Varying a nanobody against a Sphingobacterium DUF4905 protein

The target was a DUF4905 domain-containing protein from Sphingobacterium.

Target sequence: MNTFAMSKYTISSAFSQTFRFPIWKIEVDEHSKLLAIECRDPETTLPYITVMGFDGTIKLDHYLLPEKEWTLAAIQKEVVVLRKVSENSPVSPGVWVLNHEIPNTDFLFHQYQYIGILNGYIQIRPQHITSGFEQYFSLVSNQISTRIDSEIKPFDNNIVFPLEFNGQKPVFLLHYKNEDLWISKSGPNFLWSFHEKQDEKYNIRLLISNKNEILDEAMIIRNLELKLVQIYFQIGCQIFLLTHNKREFVSYLV

Starting nanobody, numbered sequentially along the chain: AVQLQASGGGFVQPGGSLRLSCAASGFTYNNYVIGWFRQAPGKEREFVSAIYWNTKSTYYADSVKGRFTISRDNSKNTVYLQMNSLRAEDTATYYCAALSGFLVALPHFSLYQYWGQGTQVTVSS

Predicted starting complex, target first:
């Protein structure tokens, strides 16, 4: 724990989690502040599902799925949605509604394909139909219907990625010897990030600034063997990062 | 809804070149990945290449590095796969695919939610 608590502009750790197997996919519910994480054993390819809060609290821990053909499709509140895939088709019949809070309340629909997720509903289609005829599983009533209120919107998250900065480097950044520079925002402030090479490895530095000066900085990841293609994704004032081997998942409040 | 349309396949002699196109529409997020996969008869779907839409960062399967180049055209919402020095083993149906997701293992086809129709590439004397 860093005891150098500072002003309201302090970069602080939210969590640091190491997974037994590489992460393949992350889904988000920003409203419930939940992450669903699919990892896979490299030898068996069997998937494991973890659900965790934005604070690092584990809600579902390393839950093994019975077949490699199941994959994470979405998370909304207490529900993780899984869909089935096959080597010969990216879409196969099978929708699994897994409740990560209450055991033995799952729904498994072998004759439906997953189409998408809406606010409070899963959009599904019978397996032999290639278009139209959507049906809707309510996450509240747990009933399937053929119609829903036309005002129901797709379930969506406001997720931001830093963009490559191609402008003139601000004066307060000139002393850093970086080859890359990425920018996003945290409230009224700018977030700057870049790789720093050290001893054939890479660190990632993150800075918070206003227009004129650096307000805080931290080295948020150390000793990467390879540069990250995507440094982080951001939801509100929180950033989330994976290391190059996809096993360390780290988050900071910014 | 997200739609992907792949085109540009054809017949070519070994050592020749082709350029595949994937036109994309309907994305509402600023972060998605467009990838190319290929499948020969009787074989599993194989990752070829991918590009992050927002950063233009690229990935390649080892079997195509140095021969294939993936790129995008901002003005046309189109991803291209330039295939040079083609070999008989490159013969396959090529599919473009997309995902809107975060920090994922790009080579695995199960992560991709949206798929285009395939376009046939045949490399033969």
């Amino acid at each position: 724990m860093n005891t150098f608590a500072m002003s309201k502009y302090t970069i602080s750790s939210a969590f640091s989690q190491t997974f037994r197997f590489p992460i393949w996919k992350i889904e988000v519910d920003e409203h419930s502040k939940l992450l669903a994480i699919e990892c896979r054993d490299p030898e068996t390819t069997l998937p494991y599902i973890t659900v965790m809060g934005f604070d690092g609290t584990i809600k579902l821990d390393h839950y093994l799925l019975p077949e490699k053909e199941w994959t994470l499709a979405a998370i909304q509140k207490e529900v993780v949605v899984l869909r089935k895939v096959s080597e010969n088709s990216p879409v196969s019949p099978g929708v699994w509604v897994l409740n990560h809070e209450i055991p033995n309340t799952d729904f498994l629909f072998h004759q439906y394909q997953y189409i998408g997720i809406l606010n409070g509903y899963i959009q599904i289609r019978p397996q032999h139909i290639t278009s139209g005829f959507e049906q809707y599983f309510s996450l509240v009533s747990n009933q399937i219907s053929t119609r829903i209120d036309s005002e129901i919107k797709p379930f969506d998250n406001n997720i931001v990625f830093p963009l490559e900065f191609n402008g003139q480097k601000p004066v307060f950044l000139l002393h850093y010897k970086n080859e890359d520079l990425w920018i996003s925002k945290s409230g009224p402030n700018f977030l700057w990030s870049f790789h720093e090479k050290q001893d054939e490895k890479y660190n990632i530095r993150l800075l918070i600034s206003n227009k004129n000066e650096i307000l805080d900085e931290a080295m948020i990841i150390r000793n990467l063997e390879l540069k990250l293609v995507q440094i982080y994704f951001q939801i509100g004032c929180q950033i989330f990062l994976l290391t190059h081997n996809k096993r360390e998942f780290v988050s900071y409040l910014v | 809804a997200v739609q992907l349309q792949a085109s540009g396949g054809g017949f070519v002699q070994p050592g020749g070149s082709l350029r595949l196109s994937c036109a994309a529409s309907g994305f509402t997020y600023n972060n998605y990945v467009i990838g190319w996969f290929r499948q020969a008869p009787g074989k599993e779907r194989e990752f070829v290449s991918a590009i992050y839409w927002n950063t233009k960062s690229t990935y390649y399967a080892d079997s195509v590095k140095g021969r294939f180049t993936i790129s995008r055209d901002n003005s046309k919402n189109t991803v291209y796969l330039q295939m040079n020095s083609l070999r008989a083993e490159d013969t396959a149906t090529y599919y473009c695919a997309a995902l809107s997701g975060f920090l994922v293992a790009l080579p695995h086809f199960s992560l991709y939610q949206y798929w285009g129709q395939g376009t046939q590439v045949t490399v033969s004397s």

Every structure, gain, loss and tie described here was computed rather than measured.

The first mutant combined T55S and T58V in CDR2 with F102V in CDR3. Thr55 had rested on the target's Trp182 and Phe102 on its Phe233, while Thr58 had no regular partner. The predicted effect was positive, and all three mutations were carried forward. Val102 packed against target Ile26 and Phe233, Val58 grazed target Val229, and Ser55 lost the tryptophan contact. Valine may have fitted that hydrophobic patch better than phenylalanine, though its contribution was not isolated.

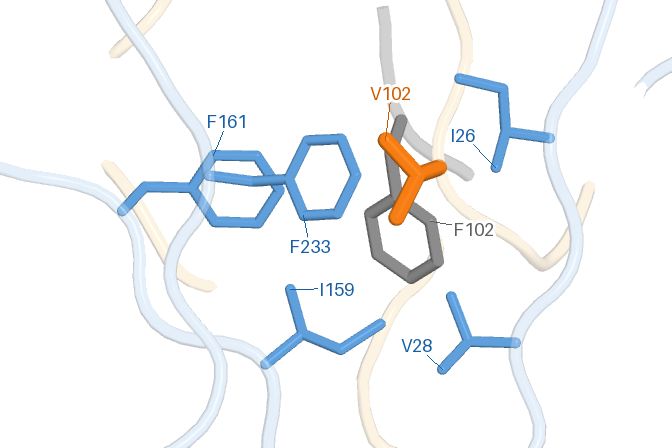
F102V beside target Ile26 and Phe233, with the old side chain gray, the new one orange and target residues blue. These views use one predicted model apiece and draw its polar contacts as dashes; only those that persist from model to model count as bonds in the text.

Y29S in CDR1 and Q113H in CDR3 replaced residues that brushed target Asp156 and Arg83, respectively. By the model, this mutant was far less likely to bind than the best design so far. It could not be placed reliably on the target, and such light contacts did not explain the drop.

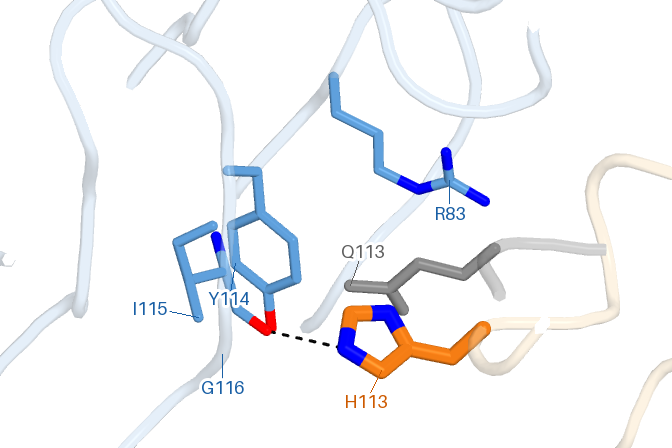
Q113H near target Arg83 and Tyr114.

S55G changed a serine with no lasting contact, while V102F put phenylalanine back where valine met target Ile26 and Phe233. The pair was computed to be strongly unfavorable, with no clear binding mode. The ring may have fitted less well, or glycine may have loosened CDR2.

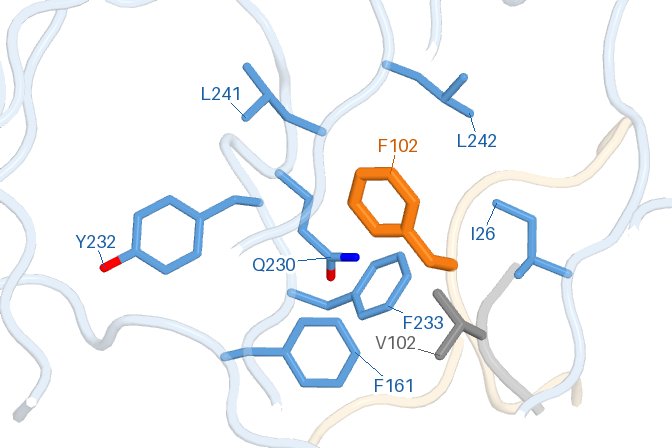
V102F among target Ile26, Phe233 and Leu242.

G101N, on its own, added a side chain at a CDR3 position that had no consistent target partner. The predicted effect was negative, and the binder's placement became uncertain. Perhaps the loop needed glycine's small size or backbone freedom.

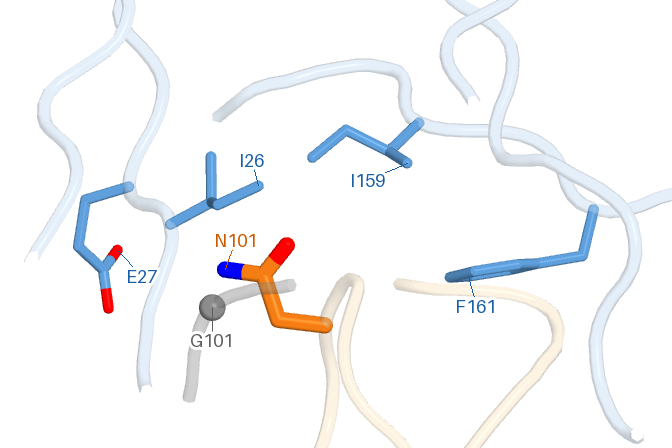
G101N near target Ile26 and Glu27.

V102F, V104L and F109R came together in CDR3. Val102 had touched target Ile26 and Phe233, Val104 target Ile23, Trp24 and Leu242, and Phe109 target Glu87. The model rated this mutant much less likely to bind. No dependable complex emerged, so any pairing of arginine with the glutamate remained unknown. The returning Phe102 was one suspect among three.

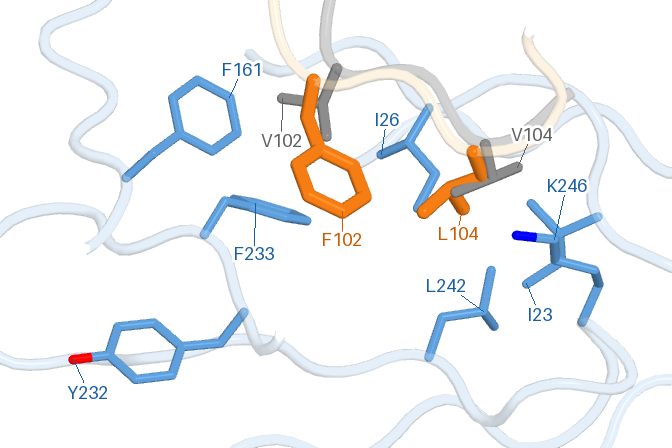
V102F and V104L with target Ile23, Ile26, Phe233 and Leu242.

H108F and L111D altered two CDR3 residues lying against target Trp24, with Leu111 also touching target Lys25. The computed result was highly unfavorable, and the geometry was unresolved. Burying a charged aspartate against tryptophan could have been costly even with lysine nearby, though H108F may have contributed too.

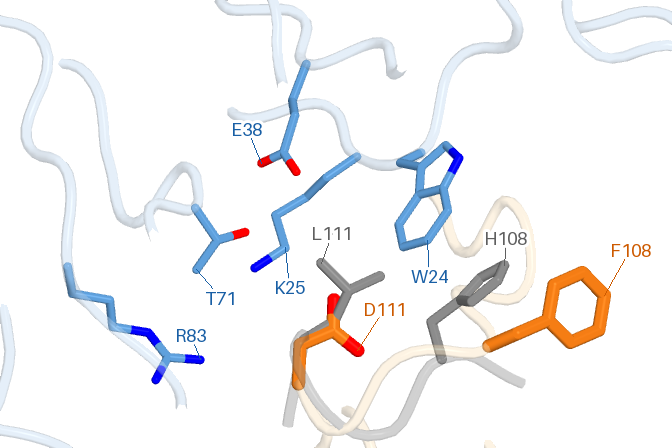
L111D and H108F around target Trp24 and Lys25.

T28H replaced a CDR1 threonine that made no steady contact. The predicted effect was about neutral, and threonine stayed. His28 only skimmed target Pro154 and Asp156, probably too lightly to matter.

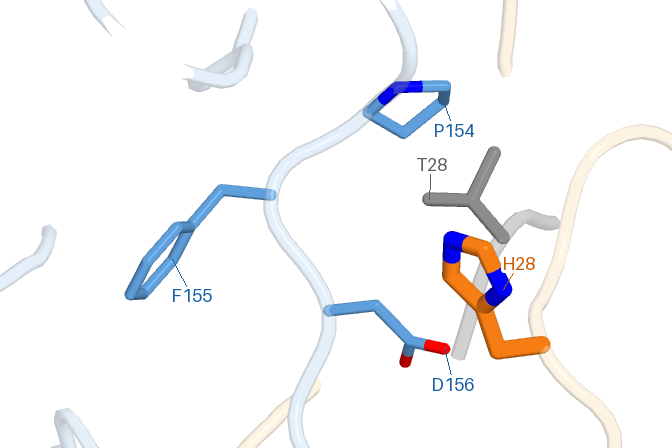
T28H near target Pro154 and Asp156, with the old binder overlaid on the new pose.

The next mutant carried Y52H in CDR2 with S100N and V104D in CDR3. Of the old residues, only Val104 had regular partners, target Ile23, Trp24 and Leu242. Binding became less likely, by the model. Asp104 formed a salt bridge with target Lys246, His52 met target Phe161, and the binder's Leu103 gained packing, while Asn100 stayed unengaged. These additions may not have repaid the loss of valine's hydrophobic contacts.

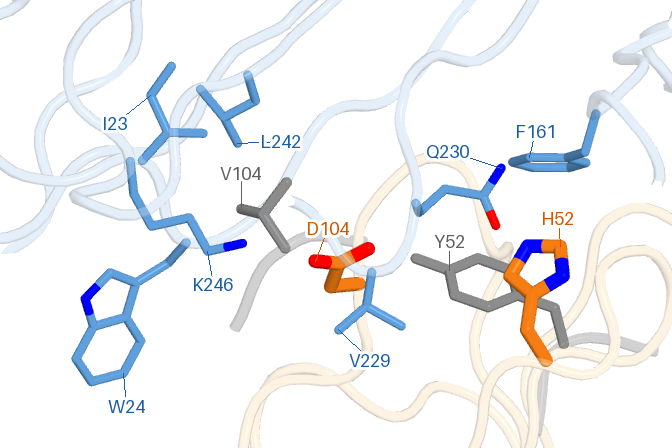
V104D and Y52H with target Trp24, Phe161 and Lys246.

Y59W, V102M and Q113F changed the CDR2 tyrosine on target Val229, the valine on target Ile26 and Phe233, and the glutamine grazing target Arg83. Their predicted effect was strongly negative, leaving no trustworthy arrangement of the chains. All three added bulk, so crowding was a plausible cause.

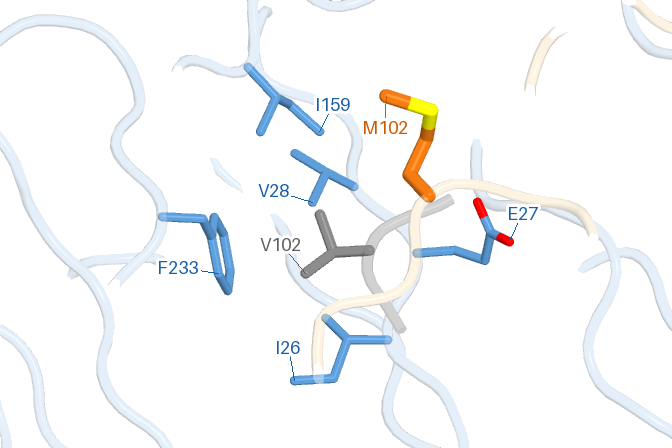
V102M beside target Ile26 and Phe233.

S55V, V58W and V104Y followed. Ser55 had been unengaged, Val58 had just reached target Val229, and Val104 had sat against target Ile23, Trp24 and Leu242. The model found this mutant about as likely to bind, so it was not kept. Tyr104 made a backbone-to-backbone hydrogen bond with target Trp24 and lay against target Leu242 and Lys246. The binder's Val55 and Leu103 met target Trp182 and Lys25, respectively, while Trp58 found no partner. Position 104 apparently had room for a ring.

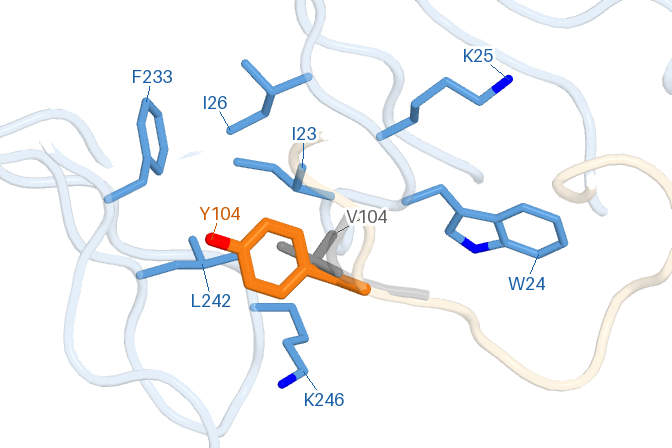
V104Y among target Trp24, Leu242 and Lys246.

K56A removed a CDR2 lysine with no stable contact, alongside V102R at target Ile26 and Phe233 and Q113Y at the edge of target Arg83. This set was computed to be very unfavorable and gave no convincing complex. A long, charged arginine on a hydrophobic patch was a likely contributor.

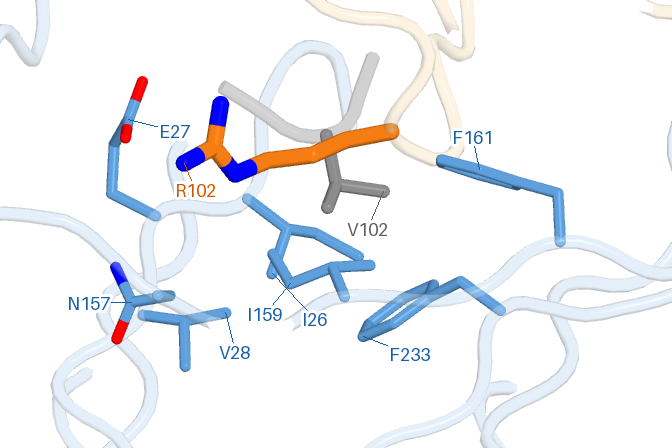
V102R near target Ile26, Ile159 and Phe233.

H108F and S110T modified CDR3 residues resting on target Trp24 and Val85, respectively. The mutant was far less likely to bind, by the model, and its position was uncertain. Both mutants containing Phe108 had now fared badly, suggesting a preference for histidine, although threonine's extra methyl group could also have interfered.

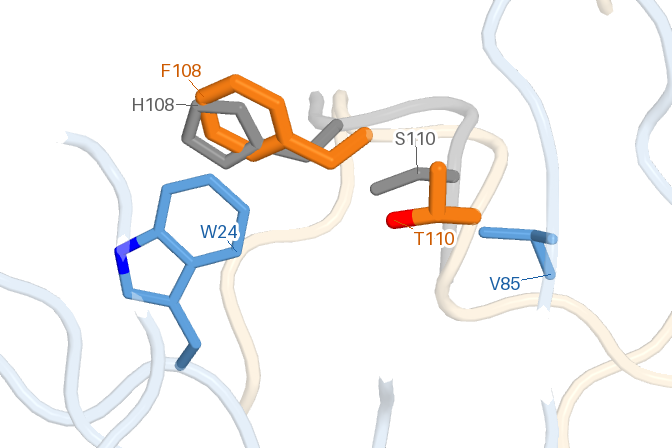
S110T and H108F with target Val85 and Trp24.

K56F and G101H put rings at two positions without persistent target contacts. A large negative effect was predicted, with no reliable structure to inspect. Together with G101N, this suggested that position 101 had little tolerance for a side chain, though K56F was not tested alone.

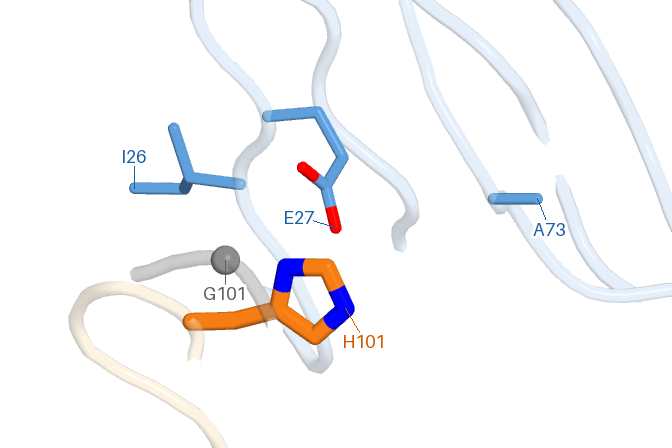
G101H near target Ile26, Glu27 and Ala73.

N30R in CDR1 and S100R in CDR3 also replaced residues without regular partners. The pair was computed to be strongly favorable and became the best design so far. Arg30 formed a salt bridge and a backbone hydrogen bond with target Asp156, packed against target Asn158 and bonded to the backbone of target Asn157. Arg100 made a salt bridge with target Glu27 and a hydrogen bond to the backbone of target Phe155. The binder's Tyr29 also gained packing on target Pro154 and Phe155. The long, positive side chains seemed to engage acidic groups that the shorter ones had missed, though their shares of the gain could not be separated.

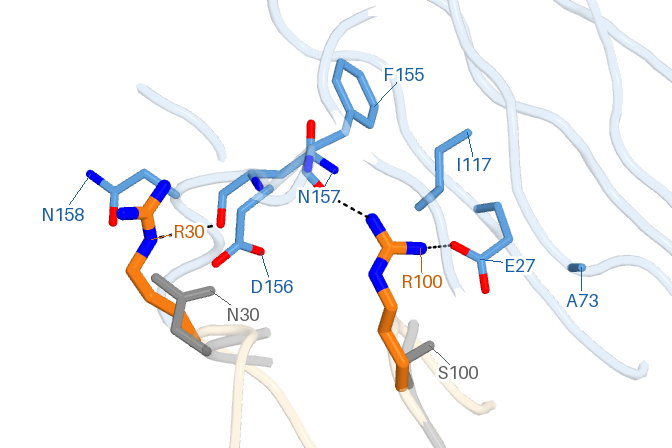
S100R and N30R with target Glu27, Phe155 and Asp156.

On that new background came R30Y, Y52I and Y112W. Arg30 had paired with target Asp156, Tyr52 by now lay on target Phe161, and Tyr112 in CDR3 brushed target Arg83 and Pro90. The predicted effect was sharply negative. Tyr30 still touched the aspartate but lacked the salt bridge and hydrogen bonds, Ile52 only grazed target Gln230, and the binder's Tyr29 lost its hold on target Ile117 and Phe155. These losses probably outweighed gains such as Trp112's backbone hydrogen bond to target Arg83.

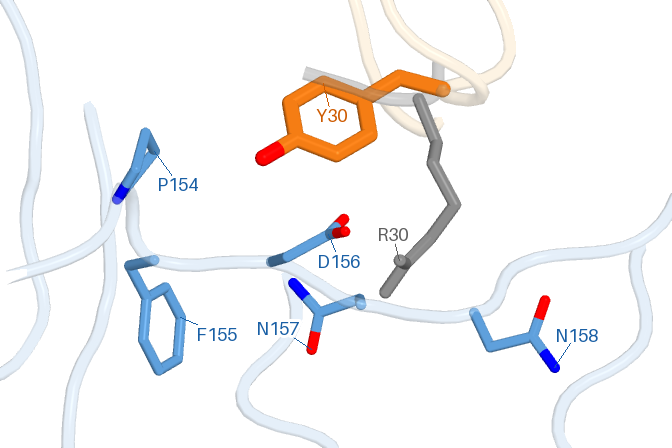
R30Y beside target Asp156, Asn157 and Asn158.

L99G removed a CDR3 side chain that lightly touched target Lys25. By the model, the mutant was more likely to bind, and it was kept. Gly99 had no steady contact itself, but Arg30 gained a hydrogen bond to target Asn158, and the binder's Trp53 settled on target Ile159 and Phe161. Meanwhile, binder residues Tyr29, Arg30 and Ser55 gave up contacts with target Asp156, Asn157 and Phe161, respectively. The benefit was probably indirect, with glycine letting the loops resettle.

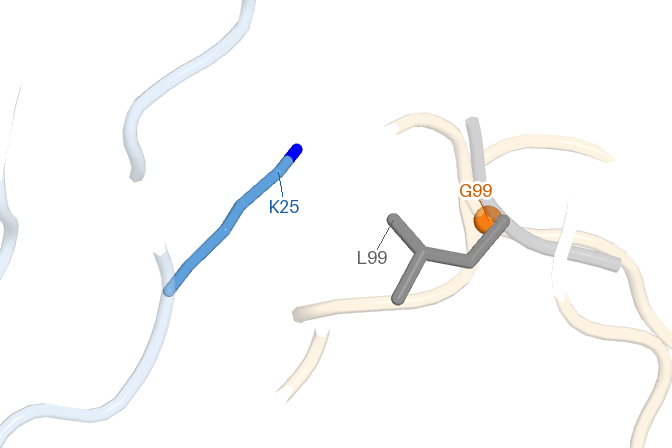
L99G near target Lys25.

The best design overall carried N30R, T55S, T58V, L99G, S100R and F102V. It had a confidently modelled interface and was predicted to be far more likely to bind than the starting nanobody.

Its sequence: AVQLQASGGGFVQPGGSLRLSCAASGFTYRNYVIGWFRQAPGKEREFVSAIYWNSKSVYYADSVKGRFTISRDNSKNTVYLQMNSLRAEDTATYYCAAGRGVLVALPHFSLYQYWGQGTQVTVSS

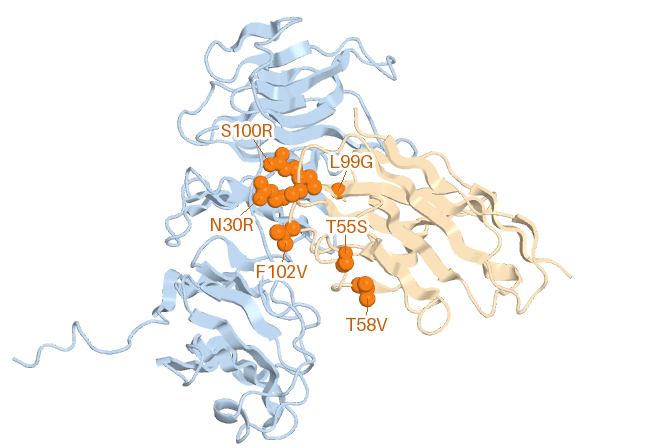
The whole final complex, with the target pale blue, the binder pale orange and side chains that differ from the start as orange spheres.

For this target, the predictions favored a largely hydrophobic CDR3 laid along the strand from target Trp24 to Ile26, with binder residues 102, 104 and 105 making backbone hydrogen bonds to it. Compact valine did best at 102, where phenylalanine, methionine and arginine all appeared in poorer designs, always alongside other changes. Position 104 accepted valine or tyrosine, while aspartate looked less suitable despite its salt bridge. The binder's His108 and Leu111 covered target Trp24, and its CDR2 aromatics Tyr52, Trp53 and Tyr59 covered target Ile159, Phe161 and Val229.

Around that core, the predictions favored arginines at binder positions 30 and 100, facing target Asp156 and Glu27, and glycines at 99 and 101. They argued against adding a side chain at 101 and, less directly, against bulk at 102, phenylalanine at 108, negative charge at 104 or 111, and giving up Tyr29 or Arg30.